# Side-chain choices in a minibinder against BacT

The target is BacT, a thioesterase from Streptococcus mutans. The sequence used here may represent one domain of the protein.

Target sequence: MNKTKKVVLFCIPHAGGNSSIFNKWSGYMPDNIIFKPIELSGRGKRLNEKLDASFEDMIDDVFNSIKKIMVNFDMDYYIFGHSMGAWIVLELLYYFKEYHLPYPKGVIFSGNIPPCFYHKSDPPLHLLPDKIFLEEVSKLGGIPGKIIKEKQFVEYFVPIIKNDFKLIENYYFQQKQEKFPVKSLICSGKDDKFRVKDLVQWENYFIDKCSISLFKGGHFYIDDNIASLCNQIKDFIYM

The binding site consists mostly of helices and loops, and it presents a mixture of polar, charged and hydrophobic side chains. The design that faces it is a helical minibinder of 74 residues.

Starting binder sequence: GQLERMLSLIREILKDSLTDKELKEVLDNAAEVFNAVDKDKSGTLDRKELVKVMFHFRTLLSVDDFFYIIDELQ

All structures and binding effects described here are computed predictions, and none has been measured. Each step makes one or more substitutions in the current lead, the best design up to that point, and is compared with it.

## 1. F57→Y

What happens when binder F57, in helix 3, becomes tyrosine?

Predicted affinity decreases with F57→Y. The phenylalanine only grazes target N23, and the variant cannot be placed reliably on the target. So marginal a contact does not explain why an added hydroxyl is costly. The starting design remains the current lead.

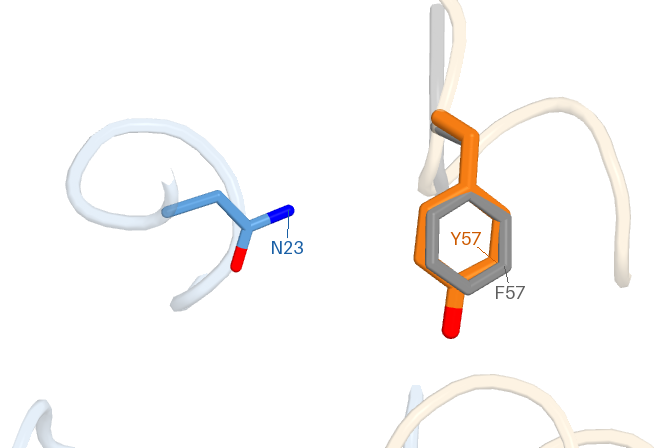
F57→Y near target N23, with the variant overlaid on the earlier design's pose, the old side chain in gray, the new one in orange and the target residue in blue. Each close-up shows one of several predicted models, with close polar atoms joined by dashes; some don't hold up in repeat predictions, and the text doesn't count them.

## 2. F55→Y

How does the same substitution fare at binder F55, also in helix 3?

F55→Y lowers predicted affinity. The original ring rests against an aromatic cluster of target F153, Y156 and F157, while the variant has no dependable bound arrangement. A hydroxyl is costly to bury without a hydrogen-bond partner, which may be why this patch favors phenylalanine. F55 stays.

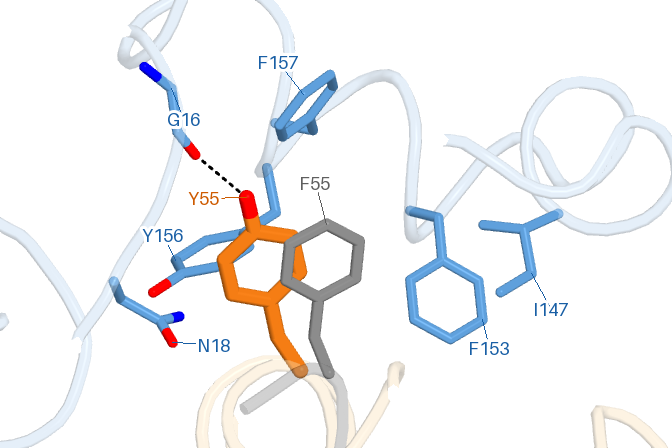
F55→Y among target G16, N18, I147, F153, Y156 and F157.

## 3. E22→L

What is the effect of leucine in place of binder E22, in helix 2?

Predicted affinity falls with E22→L. The glutamate lies against target K24 and G27, and where the leucine would sit is uncertain. An acidic side chain plausibly suits the neighborhood of a lysine better than a hydrocarbon does, although no salt bridge is modelled there. E22 is kept.

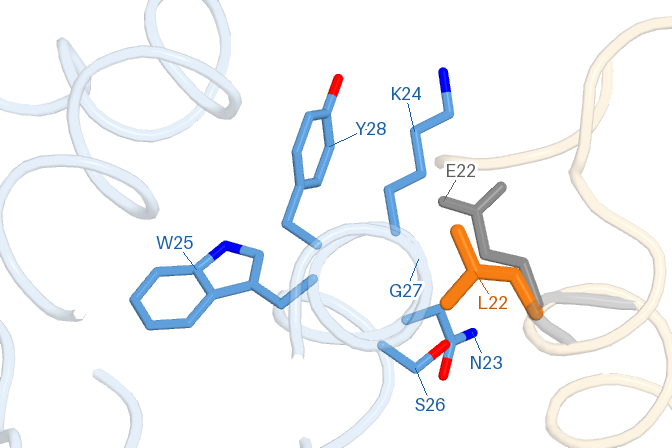
E22→L overlaid on the earlier design's pose, beside target residues N23 through Y28.

## 4. K21→R and A36→N

What follows when binder helix 2 takes both K21→R and A36→N?

The pair decreases predicted affinity. In the current lead, K21 hydrogen-bonds to the backbone of target S26 and M29, and the backbone of A36 hydrogen-bonds to target N48. Both replacements are bulkier and might disturb these bonds, but the variant's placement is too uncertain to tell. Neither substitution can be blamed alone, and neither is carried forward.

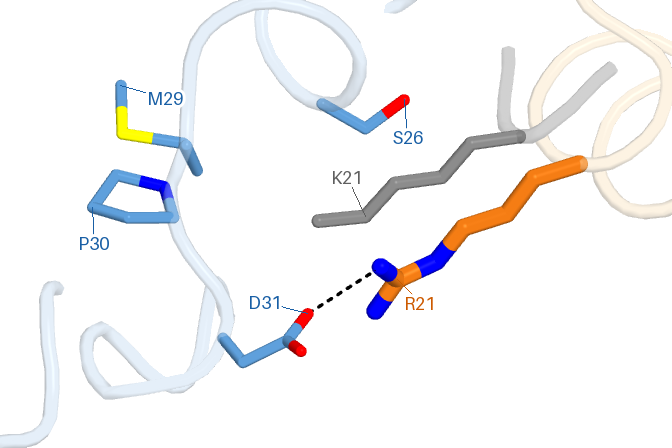
K21→R beside target S26, M29, P30 and D31.

## 5. V63→E

How does the design respond to glutamate at binder V63, in helix 4?

Predicted affinity is about the same with V63→E. Valine contacts target K146 and I147. Glutamate keeps those contacts, reaches P144 and hydrogen-bonds to the target backbone at G145, K146 and I147, while binder F67 gains contact with K146 and I147. The cost of stripping water from a carboxylate may offset these additions. The current lead retains V63.

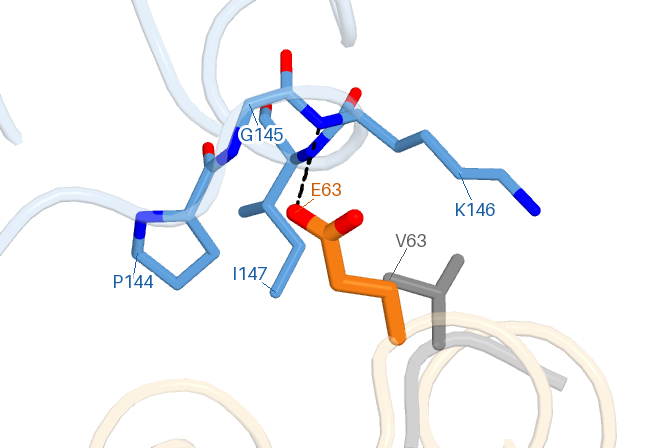
V63→E with target P144, G145, K146 and I147.

## 6. R47→N

What comes of shortening binder R47, in helix 3, to asparagine?

R47→N brings a decrease in predicted affinity. The arginine makes only glancing contact with target Q152, and the variant yields no trustworthy picture of the complex. The lost length or charge may matter, but the contacts leave the cause open. R47 remains.

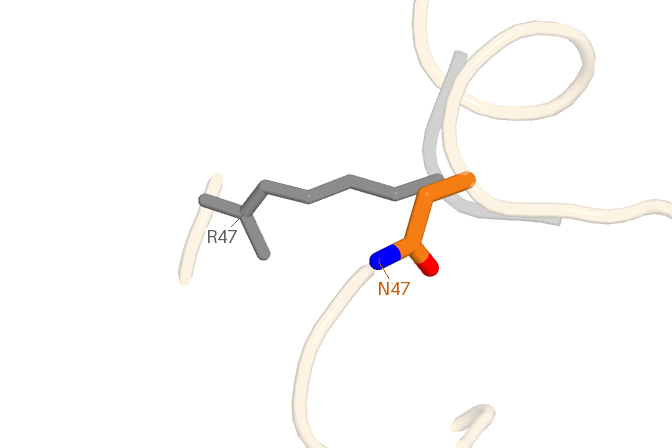
R47→N, with no target residue near enough to be drawn.

## 7. K21→F

What does phenylalanine do at binder K21, in helix 2?

Predicted affinity goes down with K21→F. Lysine donates hydrogen bonds to the backbone of target S26 and M29, which phenylalanine's side chain cannot do. The new contacts are uncertain, but one possibility is that a broad, rigid ring fits poorly against this stretch of backbone. The substitution is dropped.

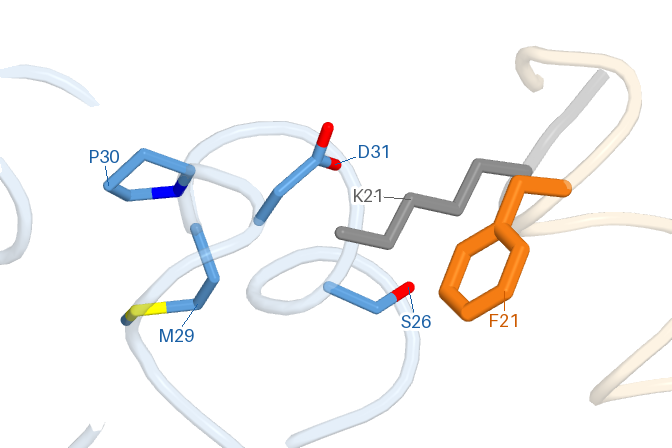
K21→F near target S26, M29, P30 and D31.

## 8. K52→S

How does serine compare with lysine at binder position 52, in helix 3?

With K52→S, predicted affinity decreases. The lysine leans on target L47 and Y156, probably through the hydrocarbon part of its side chain. Serine may be too small and polar to do the same, though no reliable model of the variant confirms this. The starting design is still the current lead.

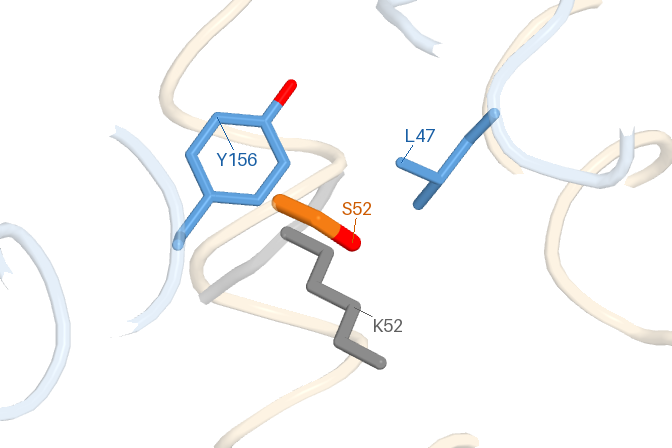
K52→S with target L47 and Y156.

## 9. E25→F

What happens when binder E25, in helix 2, becomes phenylalanine?

Predicted affinity increases greatly with E25→F. Glutamate scarcely reaches target S26, whereas phenylalanine settles against N23, S26, F35 and P37. The ring probably succeeds by covering the nonpolar surface of target F35 and P37, which offers little to a carboxylate. Elsewhere, binder A36 gains contact with target K45, and binder R58 forms a hydrogen bond to target N18. This variant becomes the current lead.

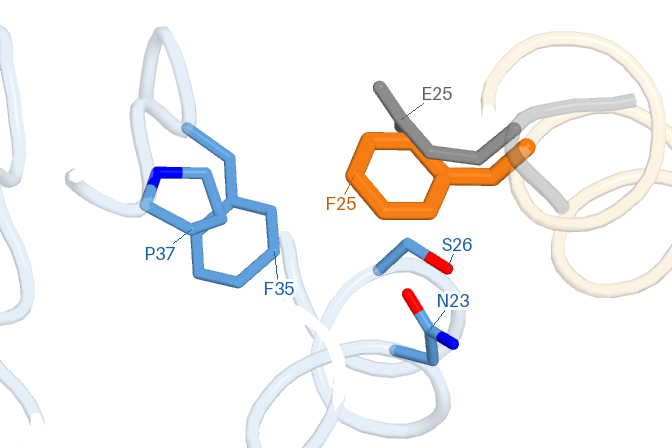
E25→F with target N23, S26, F35 and P37.

## 10. K52→L

What is the result of leucine at binder K52, in helix 3?

K52→L decreases predicted affinity sharply. Lysine contacts target L47 and Y156, but the leucine variant finds no well-defined position on the target. Leucine would seem a natural partner for those residues, so the result suggests that hydrophobicity alone is not enough here. K52 is retained.

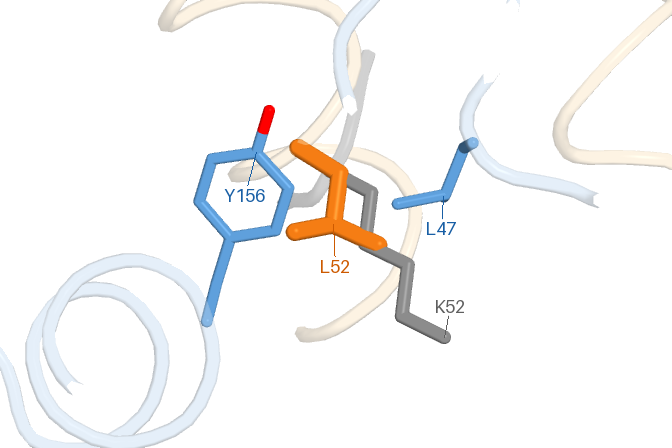
K52→L beside target L47 and Y156.

## 11. K21→I

How does isoleucine fare at binder K21, in helix 2?

K21→I leaves predicted affinity essentially unchanged. In the current lead, lysine hydrogen-bonds to the backbone of target M29 and forms a salt bridge with D31. Isoleucine merely brushes target S26 and G27. The polar bonds therefore appear dispensable, and the loss with phenylalanine in step 7 may have more to do with shape, although that variant also lacks F25. The current lead keeps K21.

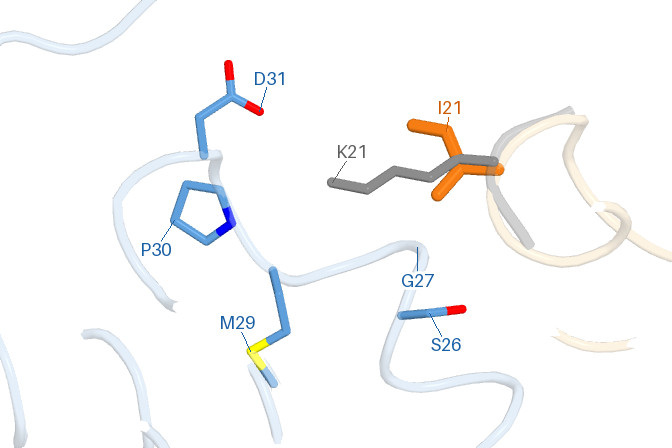
K21→I near target S26, G27, M29, P30 and D31.

## 12. F25→S

What follows from exchanging binder F25, in helix 2, for serine?

A large decrease in predicted affinity follows F25→S. The ring that covers target N23, S26, F35 and P37 is gone, and the variant cannot be positioned with confidence. Both serine and glutamate fall far short of phenylalanine, which suggests that the gain in step 9 comes from the ring itself more than from removing a charge. F25 stays.

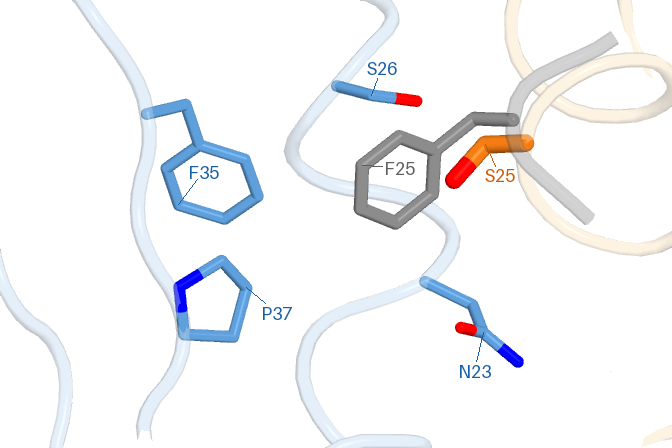
F25→S facing target N23, S26, F35 and P37.

## 13. N29→D

What happens when binder N29, in helix 2, becomes aspartate?

N29→D produces a large increase in predicted affinity. Asparagine hydrogen-bonds to target N23 and K45 and rests against the latter. Aspartate, nearly identical in shape, preserves the bond to N23 and forms a salt bridge with K45. Adding a complementary charge where the side chain already fits is the likely source of the gain, which comes even though binder L60 loses contact with target N23. The current lead now carries F25 and D29.

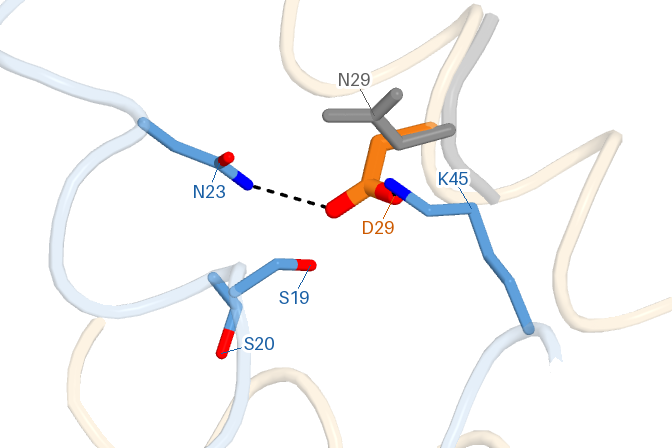
N29→D with target S19, S20, N23 and K45.

## 14. D29→L and V63→L

How does the binder fare with leucine at both D29, in helix 2, and V63, in helix 4?

Predicted affinity drops steeply with D29→L and V63→L. L29 gives up the hydrogen bond to target N23 and the salt bridge with K45, and only skims S19 and N23. L63 still contacts target K146 and E150 but trades I147 for F153. Binder L60 regains target N23, while binder R58 loses its hydrogen bonds to target N18 and the G16 backbone.

Given step 13, the lost salt bridge is a reasonable suspect, but this step does not separate the two substitutions. Both are discarded.

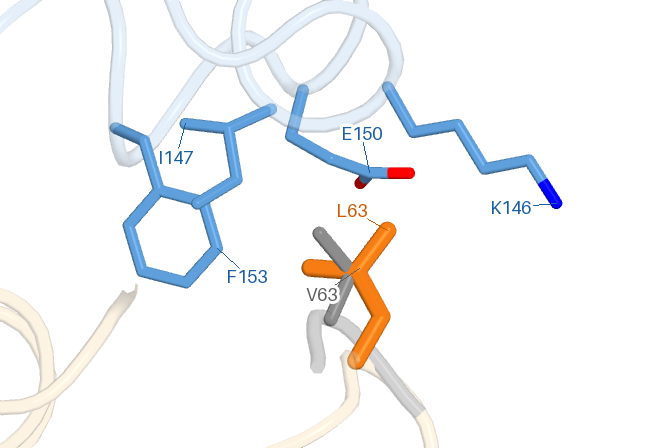
V63→L among target K146, I147, E150 and F153.

## 15. K52→I

What does isoleucine do at binder K52, in helix 3?

Predicted affinity holds roughly steady with K52→I. Isoleucine sits against target L47 and Y156, as lysine does, so the positive charge seems unnecessary. Since serine and leucine both fare worse, the position may need enough nonpolar bulk in a suitable shape, though the contacts do not reveal why the two isomers differ so much. K52 remains in the current lead.

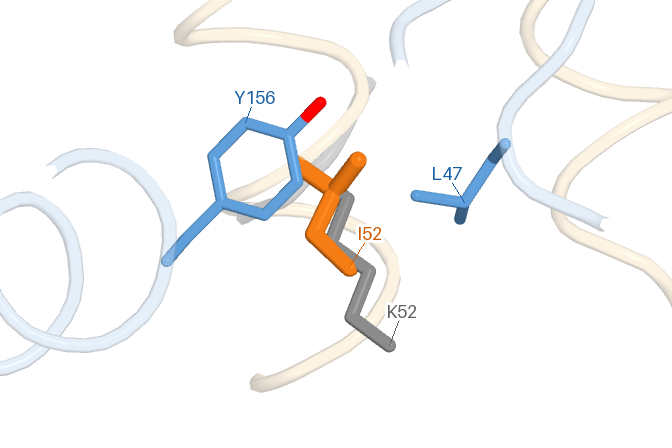
K52→I next to target L47 and Y156.

## 16. V37→A and F66→M

What is the combined effect of binder V37→A, in helix 2, and F66→M, in helix 4?

Together they increase predicted affinity. V37 hardly meets target L47, whereas the smaller alanine rests against it, perhaps because the helix can approach more closely. M66 contacts target I147 and F153 just as F66 does, and its flexible chain may adapt better to them. Either substitution or both could be responsible, and both are carried forward.

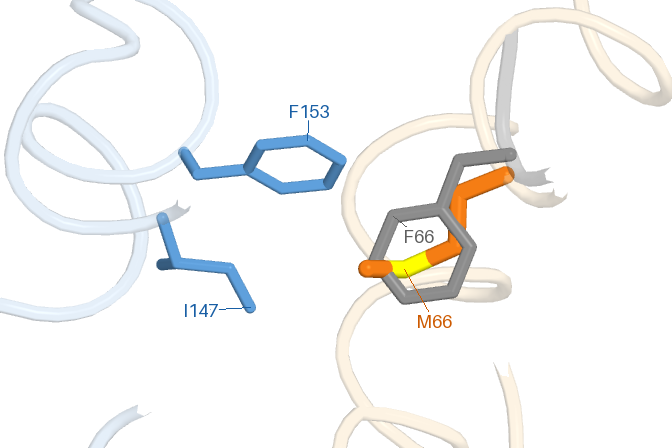
F66→M with target I147 and F153.

## The best design

The best design of the series combines E25→F, N29→D, V37→A and F66→M. Its predicted affinity is far higher than that of the starting design, and its interface is modelled with confidence.

Final binder sequence: GQLERMLSLIREILKDSLTDKELKFVLDDAAEVFNAADKDKSGTLDRKELVKVMFHFRTLLSVDDMFYIIDELQ

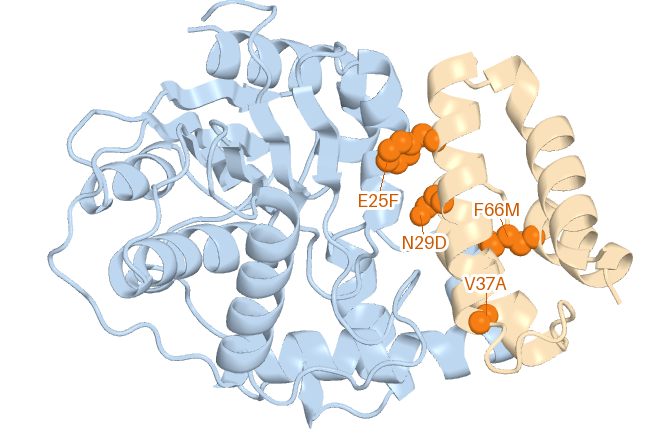
The whole final complex, with the target in pale blue, the binder in pale orange and the side chains that differ from the start as orange spheres.

## What BacT wants from a binder

The clearest predicted preferences lie along binder helix 2: an aromatic ring at position 25 to cover target F35 and P37, and a short acidic side chain at 29 to engage target N23 and K45. Glutamate is favored over leucine at 22.

In binder helices 3 and 4, the predictions favor nonpolar contact with a close fit. Phenylalanine suits position 55, against target I147, F153, Y156 and F157, and either lysine or isoleucine suits 52, against target L47 and Y156. Methionine at 66 is favored as a pair with alanine at 37. Arginine is preferred to asparagine at 47, where it hydrogen-bonds to target Q152 in the final design.

The predictions argue against serine or glutamate at binder position 25, serine or leucine at 52, tyrosine at 55 or 57, and phenylalanine at 21. They also disfavor R21 combined with N36, and L29 combined with L63. Extra polar bonds are no guarantee of higher predicted affinity, since those made by binder K21 and E63 bring no clear advantage over isoleucine and valine, respectively.